Scientist: A histidine sits on a strand of our target, the cyclophilin TM1367-like domain-containing protein from Candidatus Bathyarchaeota, and a 68-residue minibinder is modelled against it.

The target sequence is: MAGPEGGHGGRRGREDRQIRSGPALGGARLSGGISKTPIRIRVAGLGEAEGEFVRFYAPLTVETLLRGLPLEGRAHPTRGGCSFIVGIKRGEEKSVRKVEAGTIAYWPMGDALCIFHSPASTYSPVNRVGRVTKNLDLIKGITSGARISIERL

The starting binder is: MEEEEKKEKLFRELEIMLKTKIEQYREKGLSEEIIRYMAEAIVYTEFFKNKLDIPEDVVKRFVDKLLQ

How do they meet?

Colleague: Every structure and outcome here is computed, and none is confirmed by experiment. The binder's second helix makes most of the contacts. Its Y37 and E40 meet that histidine, target H76. One end of the helix lies against target W107, M109 and Y123, and the other reaches target R74.

Scientist: Does E to P at position 56 strengthen the binder's hold?

Colleague: Yes, predicted binding is stronger. Both residues, in helix 3, rest against target S144, while binder Y44 gains contact with target H76. Proline's restricted backbone may steady this region. This candidate becomes the parent sequence, the one subsequent substitutions are made in and compared with.

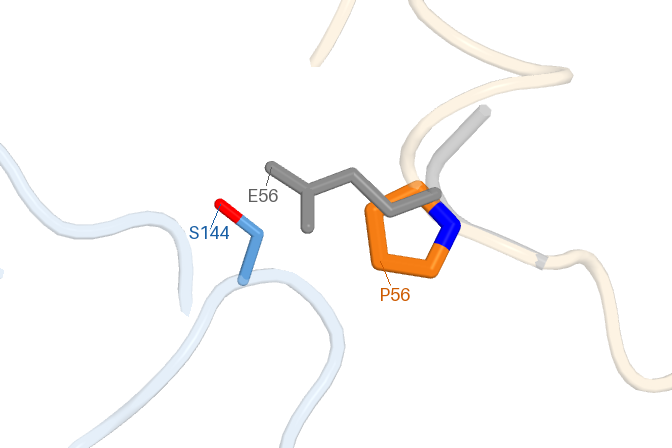
E to P at position 56 beside target S144, with the old side chain gray, the new one orange and the target blue. Throughout, dashed lines are the polar contacts of just the one model drawn; some don't hold up in repeat predictions, and the text doesn't count them.

Scientist: True or false: L to W at position 30 binds about as well as the parent sequence?

Colleague: False; it is predicted to bind far worse and is dropped. The loop leucine touches target M109 and Y123, whereas tryptophan keeps only M109. Binder M38 shifts from target M109 to G110, and binder Y44 loses target H76, so the bulky ring may disturb how the helix sits.

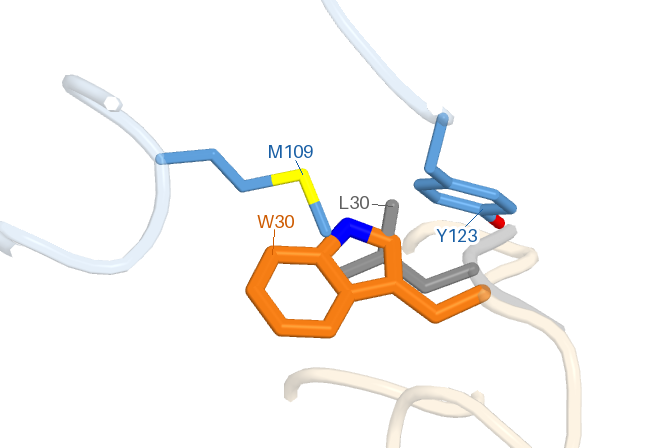
L to W at position 30, with target M109 and Y123.

Scientist: Is E to L at position 40 better, worse or equivalent?

Colleague: Far worse in the prediction, so glutamate stays. From helix 2 it lies against target H76 and hydrogen bonds to it. Leucine's side chain cannot make that bond, a plausible cause, but this candidate cannot be placed reliably on the target.

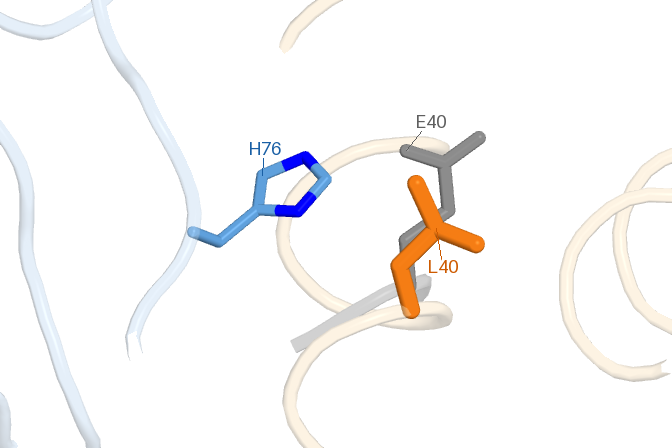
E to L at position 40, with target H76.

Scientist: Does Y to A at position 44 tighten binding?

Colleague: No, modelled binding weakens, and tyrosine is kept. Its ring reaches from helix 2 across target R74, H76, S144 and G145, while alanine touches only R74. Binder E40 also loses its hold on target H76, suggesting that the ring supports neighboring contacts.

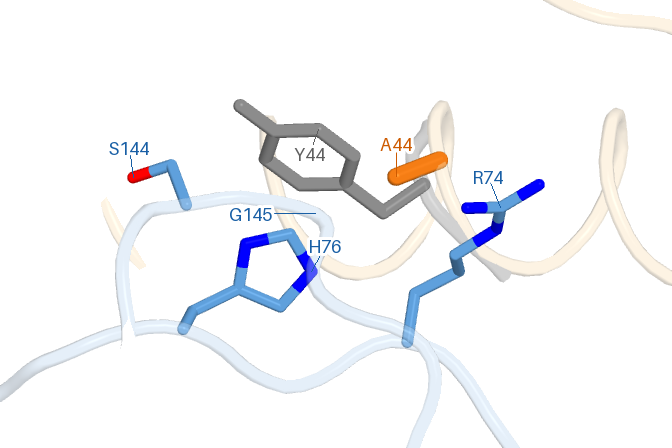
Y to A at position 44, with target R74, H76, S144 and G145.

Scientist: Suppose M to Y at position 38, together with D to S at position 53, leaves binding unchanged. Is that true?

Colleague: No, predicted binding is far worse, and neither is kept. In the parent sequence, M38 in helix 2 nestles against target W107 and M109, and the loop's D53 forms a salt bridge with target R74. The candidate has no dependable bound arrangement. Crowding by the rigid ring, loss of the charge, or both could be responsible.

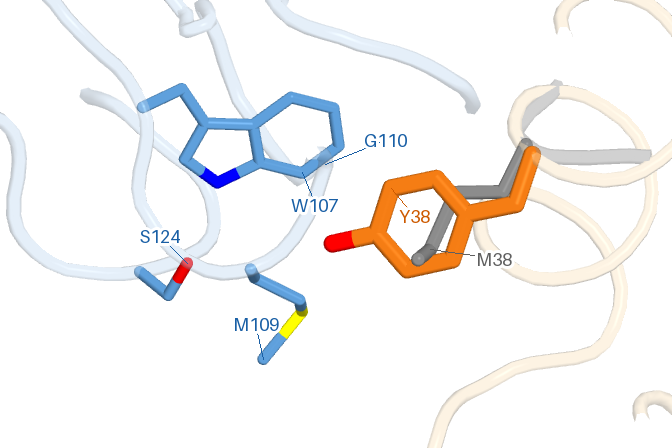
M to Y at position 38, overlaid on the parent's pose, with target W107, M109, G110 and S124.

Scientist: How would you rate E to D at position 33?

Colleague: Equivalent, as computed, so the parent sequence stands. Neither acid makes a lasting target contact from this helix 2 position, which may be why shortening it matters little.

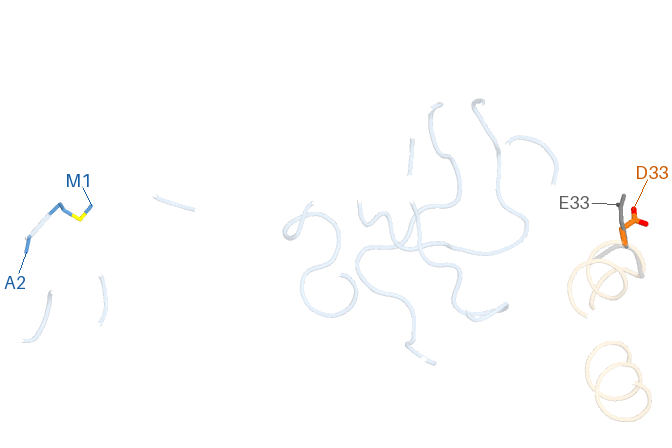
E to D at position 33, with target M1 and A2.

Scientist: Does A to L at position 41 strengthen the hold?

Colleague: Yes, predicted binding improves, and leucine joins the parent sequence. Alanine, in the middle of helix 2, touches only target I85; leucine also reaches H76 and S83. Binder Y37 gains packing against target S83 and a hydrogen bond to its backbone. The larger nonpolar side chain probably fills spare room over the strands.

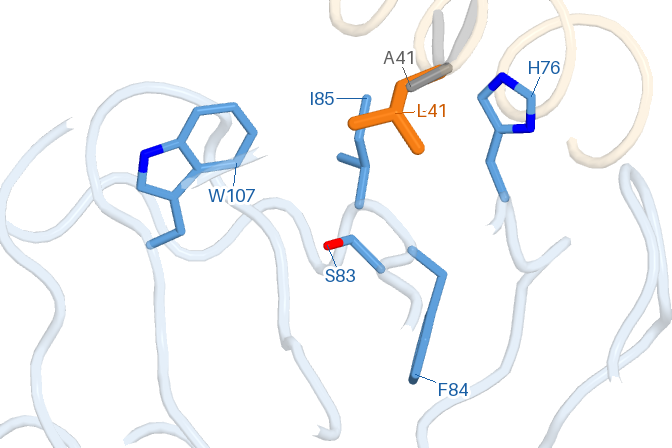
A to L at position 41, with target H76, S83, F84, I85 and W107.

Scientist: True or false: M to L at position 38 binds about equally?

Colleague: True, in the prediction. Both side chains contact target W107 and M109, so this hydrophobic patch seems to accept either of these similarly sized residues. Methionine stays.

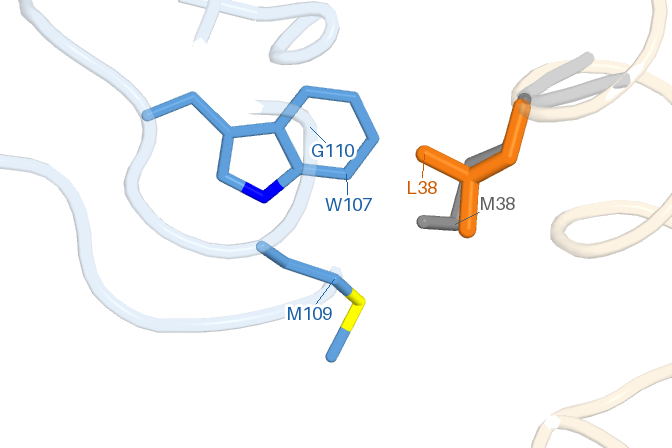
M to L at position 38, with target W107, M109 and G110.

Scientist: Take E to L at position 33 with Y to N at position 44. Better, worse or equivalent?

Colleague: A far worse predicted binder, so both are discarded. In the current parent sequence, E33 touches target M1 and A2, contacts that leucine loses. Asparagine keeps only target R74, giving up H76, S144 and G145. The alanine result makes the missing ring a likely cause, though this pair cannot separate the two effects.

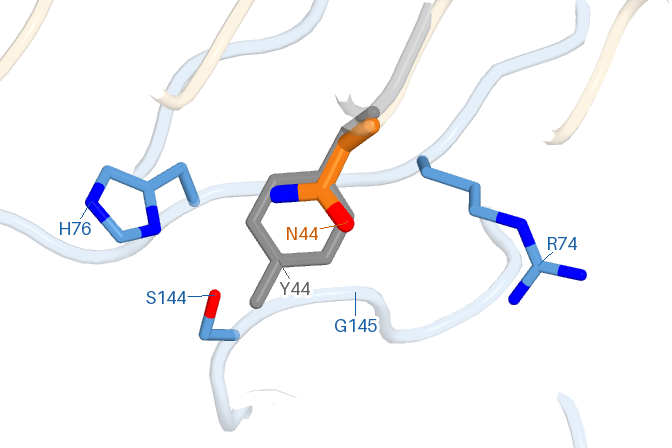
Y to N at position 44, with target R74, H76, S144 and G145.

Scientist: Does Y to T at position 44 improve binding on its own?

Colleague: No, computed binding is far weaker, and tyrosine remains. Threonine touches target R74 and H76 and even hydrogen bonds to H76, but it misses S144 and G145, and binder E40 loses its own bond to that histidine. A small polar group apparently cannot replace the ring's reach.

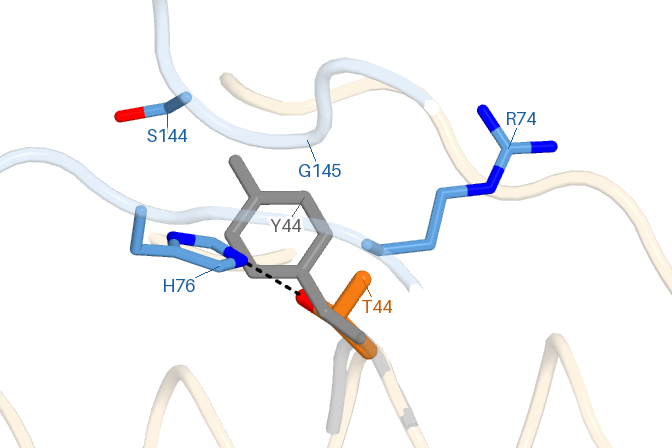
Y to T at position 44, with target R74, H76, S144 and G145.

Scientist: Is it true that T to E at position 20 matches the parent sequence?

Colleague: Yes, expected binding is about equal, and threonine stays. Neither residue holds a target contact from helix 1. Binder S31 gains packing on target Y123 while binder F48 loses target R147, with no clear net effect.

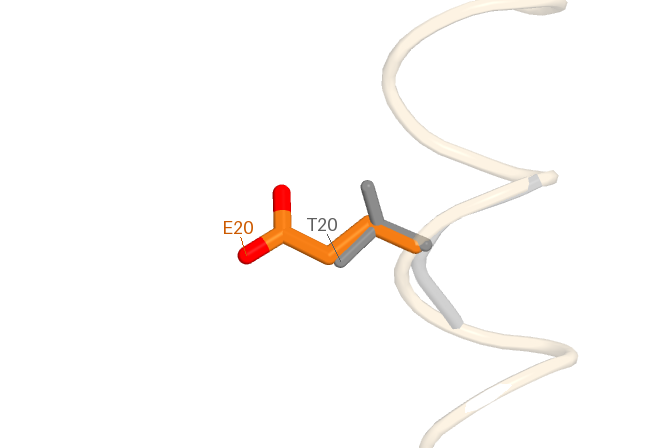
T to E at position 20, with no target residue near enough to draw.

Scientist: How do you rate I to H at position 34 plus F to Y at position 48?

Colleague: Far worse, as modelled, so neither carries forward. Both lie in helix 2. Histidine keeps target W107 and Y123 but loses G3; tyrosine adds a hydrogen bond to target E72 but loses R147. Binder L30 and S31 let go of target Y123, which now meets binder E33 and Y37, and binder L41 leaves target H76. A new salt bridge from binder E33 to target R79 does not rescue it. Polar histidine may sit poorly on the aromatic patch, but neither substitution is tested alone.

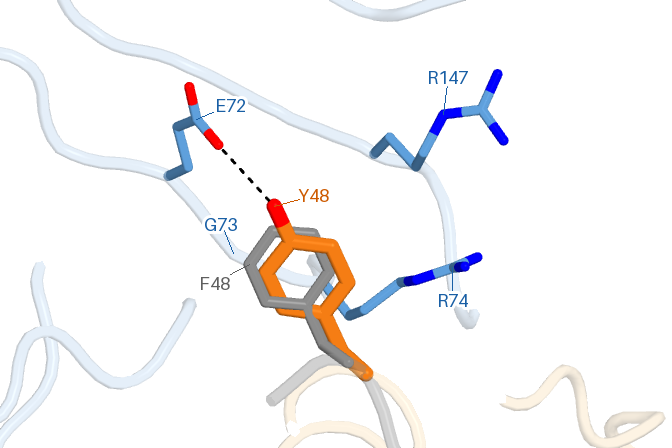
F to Y at position 48, with target E72, G73, R74 and R147.

Scientist: Does I to L at position 42 give a firmer hold?

Colleague: No, predicted binding stays roughly where it is, and isoleucine is retained. It only grazes target I85 from helix 2, and leucine's fuller contact brings no evident benefit.

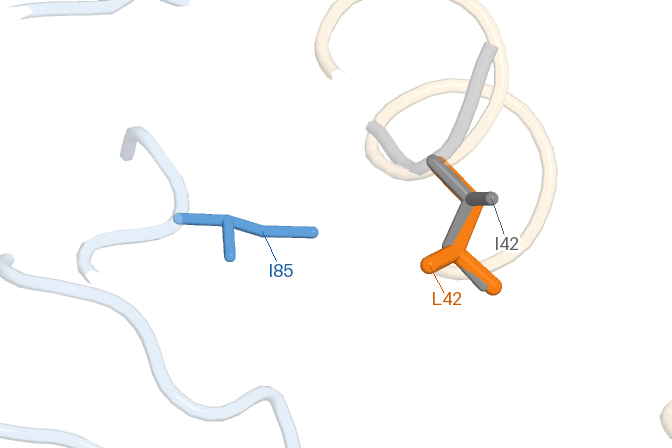
I to L at position 42, with target I85.

Scientist: True or false: E to T at position 2 with T to F at position 45 makes little difference?

Colleague: False; the candidate is predicted to bind better, and both enter the parent sequence. Position 2, in the opening loop, has no stable target contact either way. Position 45, in helix 2, still meets target I85, while binder Y44 gains hydrogen bonds to target S144 and the backbone of G145. Phenylalanine plausibly suits the nonpolar isoleucine, but the gain belongs to the pair.

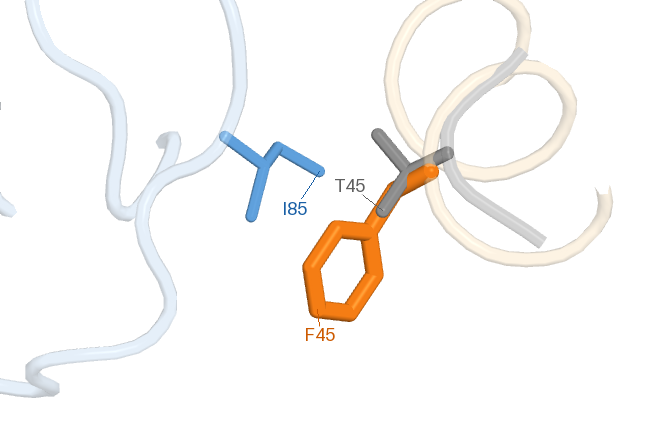
T to F at position 45, with target I85.

Scientist: Is F to H at position 48 better, worse or equivalent?

Colleague: Equivalent by prediction, so phenylalanine stays. Both rings lie along target E72, G73 and R74. Histidine adds a hydrogen bond to R74, while binder Y44 loses its bond to target G145, and these may offset each other.

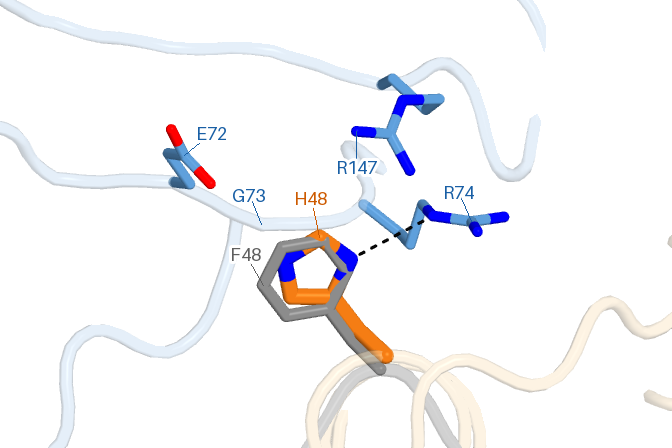
F to H at position 48, with target E72, G73, R74 and R147.

Scientist: Does I to T at position 42 strengthen binding?

Colleague: No, modelled binding is about the same, and the substitution is left out. Threonine, like isoleucine, just brushes target I85, although binder Y44 loses packing against target S144. Position 42 seems peripheral.

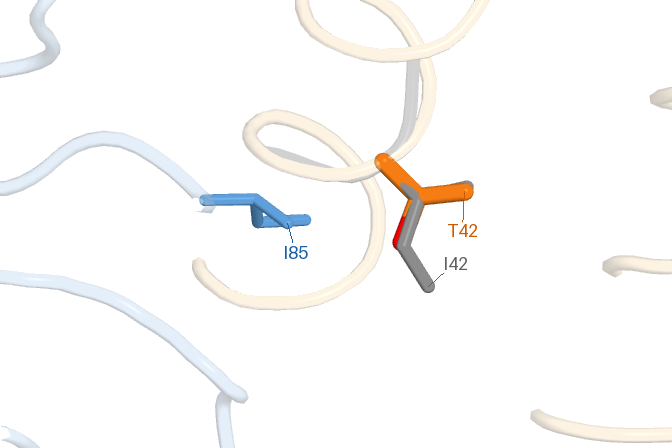
I to T at position 42, with target I85.

Scientist: Say Y to R at position 37 binds as well as the parent sequence. True or false?

Colleague: False; it is expected to bind worse and is dropped. From helix 2, tyrosine contacts target H76, P77, T78, S83 and W107, hydrogen bonding to the S83 side chain and the backbones of H76 and S83. Arginine touches only T78. Binder L30, I34 and L41 also lose target M109, W107 and S83, respectively. A flexible, charged chain seems a poor match for a niche that fits a ring and its hydroxyl.

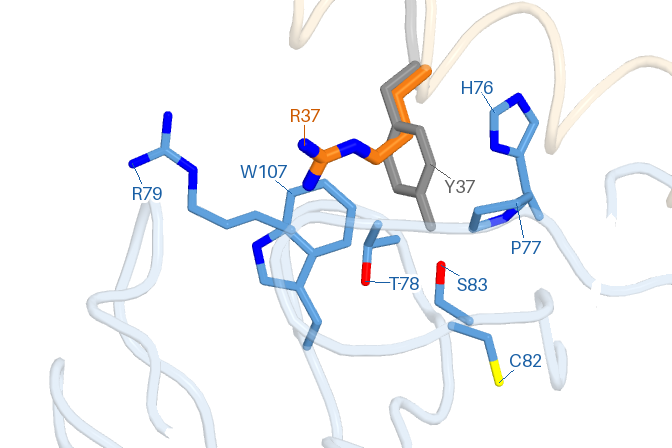
Y to R at position 37, with target residues including H76, P77, T78, S83 and W107.

Scientist: What is your assessment of F to W at position 48?

Colleague: An equivalent predicted binder, so the parent sequence is unchanged. Tryptophan keeps target E72, G73 and R74 and adds R147. Binder I42 gains contact with target I85, while binder Y44 loses packing on target S144. Extra ring area appears to offer little here.

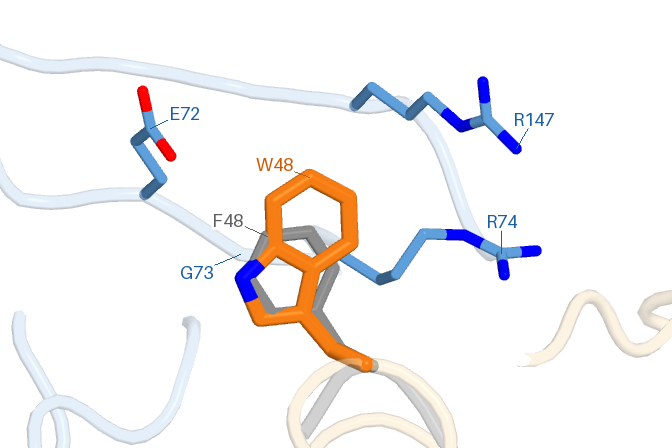
F to W at position 48, with target E72, G73, R74 and R147.

Scientist: Which candidate is best overall?

Colleague: The one combining E to T at position 2, A to L at position 41, T to F at position 45 and E to P at position 56. It is predicted to bind far better than the start, with a confidently modelled interface.

Its sequence is: MTEEEKKEKLFRELEIMLKTKIEQYREKGLSEEIIRYMAELIVYFEFFKNKLDIPPDVVKRFVDKLLQ

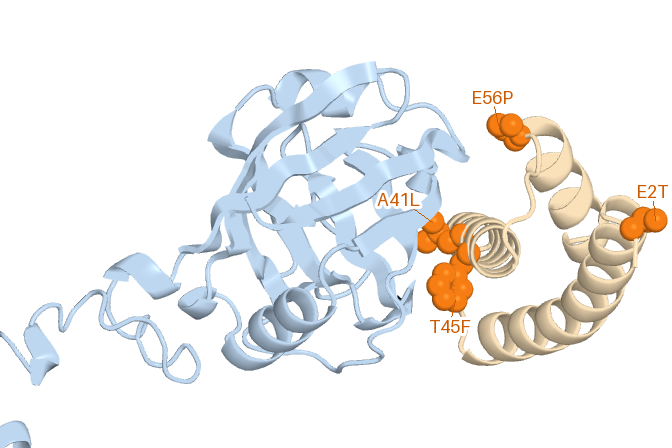
The final complex, with the target pale blue, the binder pale orange and side chains that differ from the start as orange spheres.

Scientist: So what does this target want from a binder?

Colleague: The predictions favor a helix presenting two tyrosines: Y37 bonded to target H76 and S83, and Y44 spanning target R74, H76, S144 and G145. Between them, they favor glutamate at position 40 to bond with the histidine, and leucine over alanine at 41. Around this core, they support leucine at 30, methionine or leucine at 38, and proline at 56. Phenylalanine, histidine and tryptophan serve similarly at 48. The case for isoleucine at 34 and phenylalanine at 45 rests on paired substitutions, and the single changes at 20, 33 and 42 matter little.

The predictions argue against shrinking position 44, or placing arginine at 37, leucine at 40 or tryptophan at 30. They favor preserving broad packing over adding a hydrogen bond at its expense.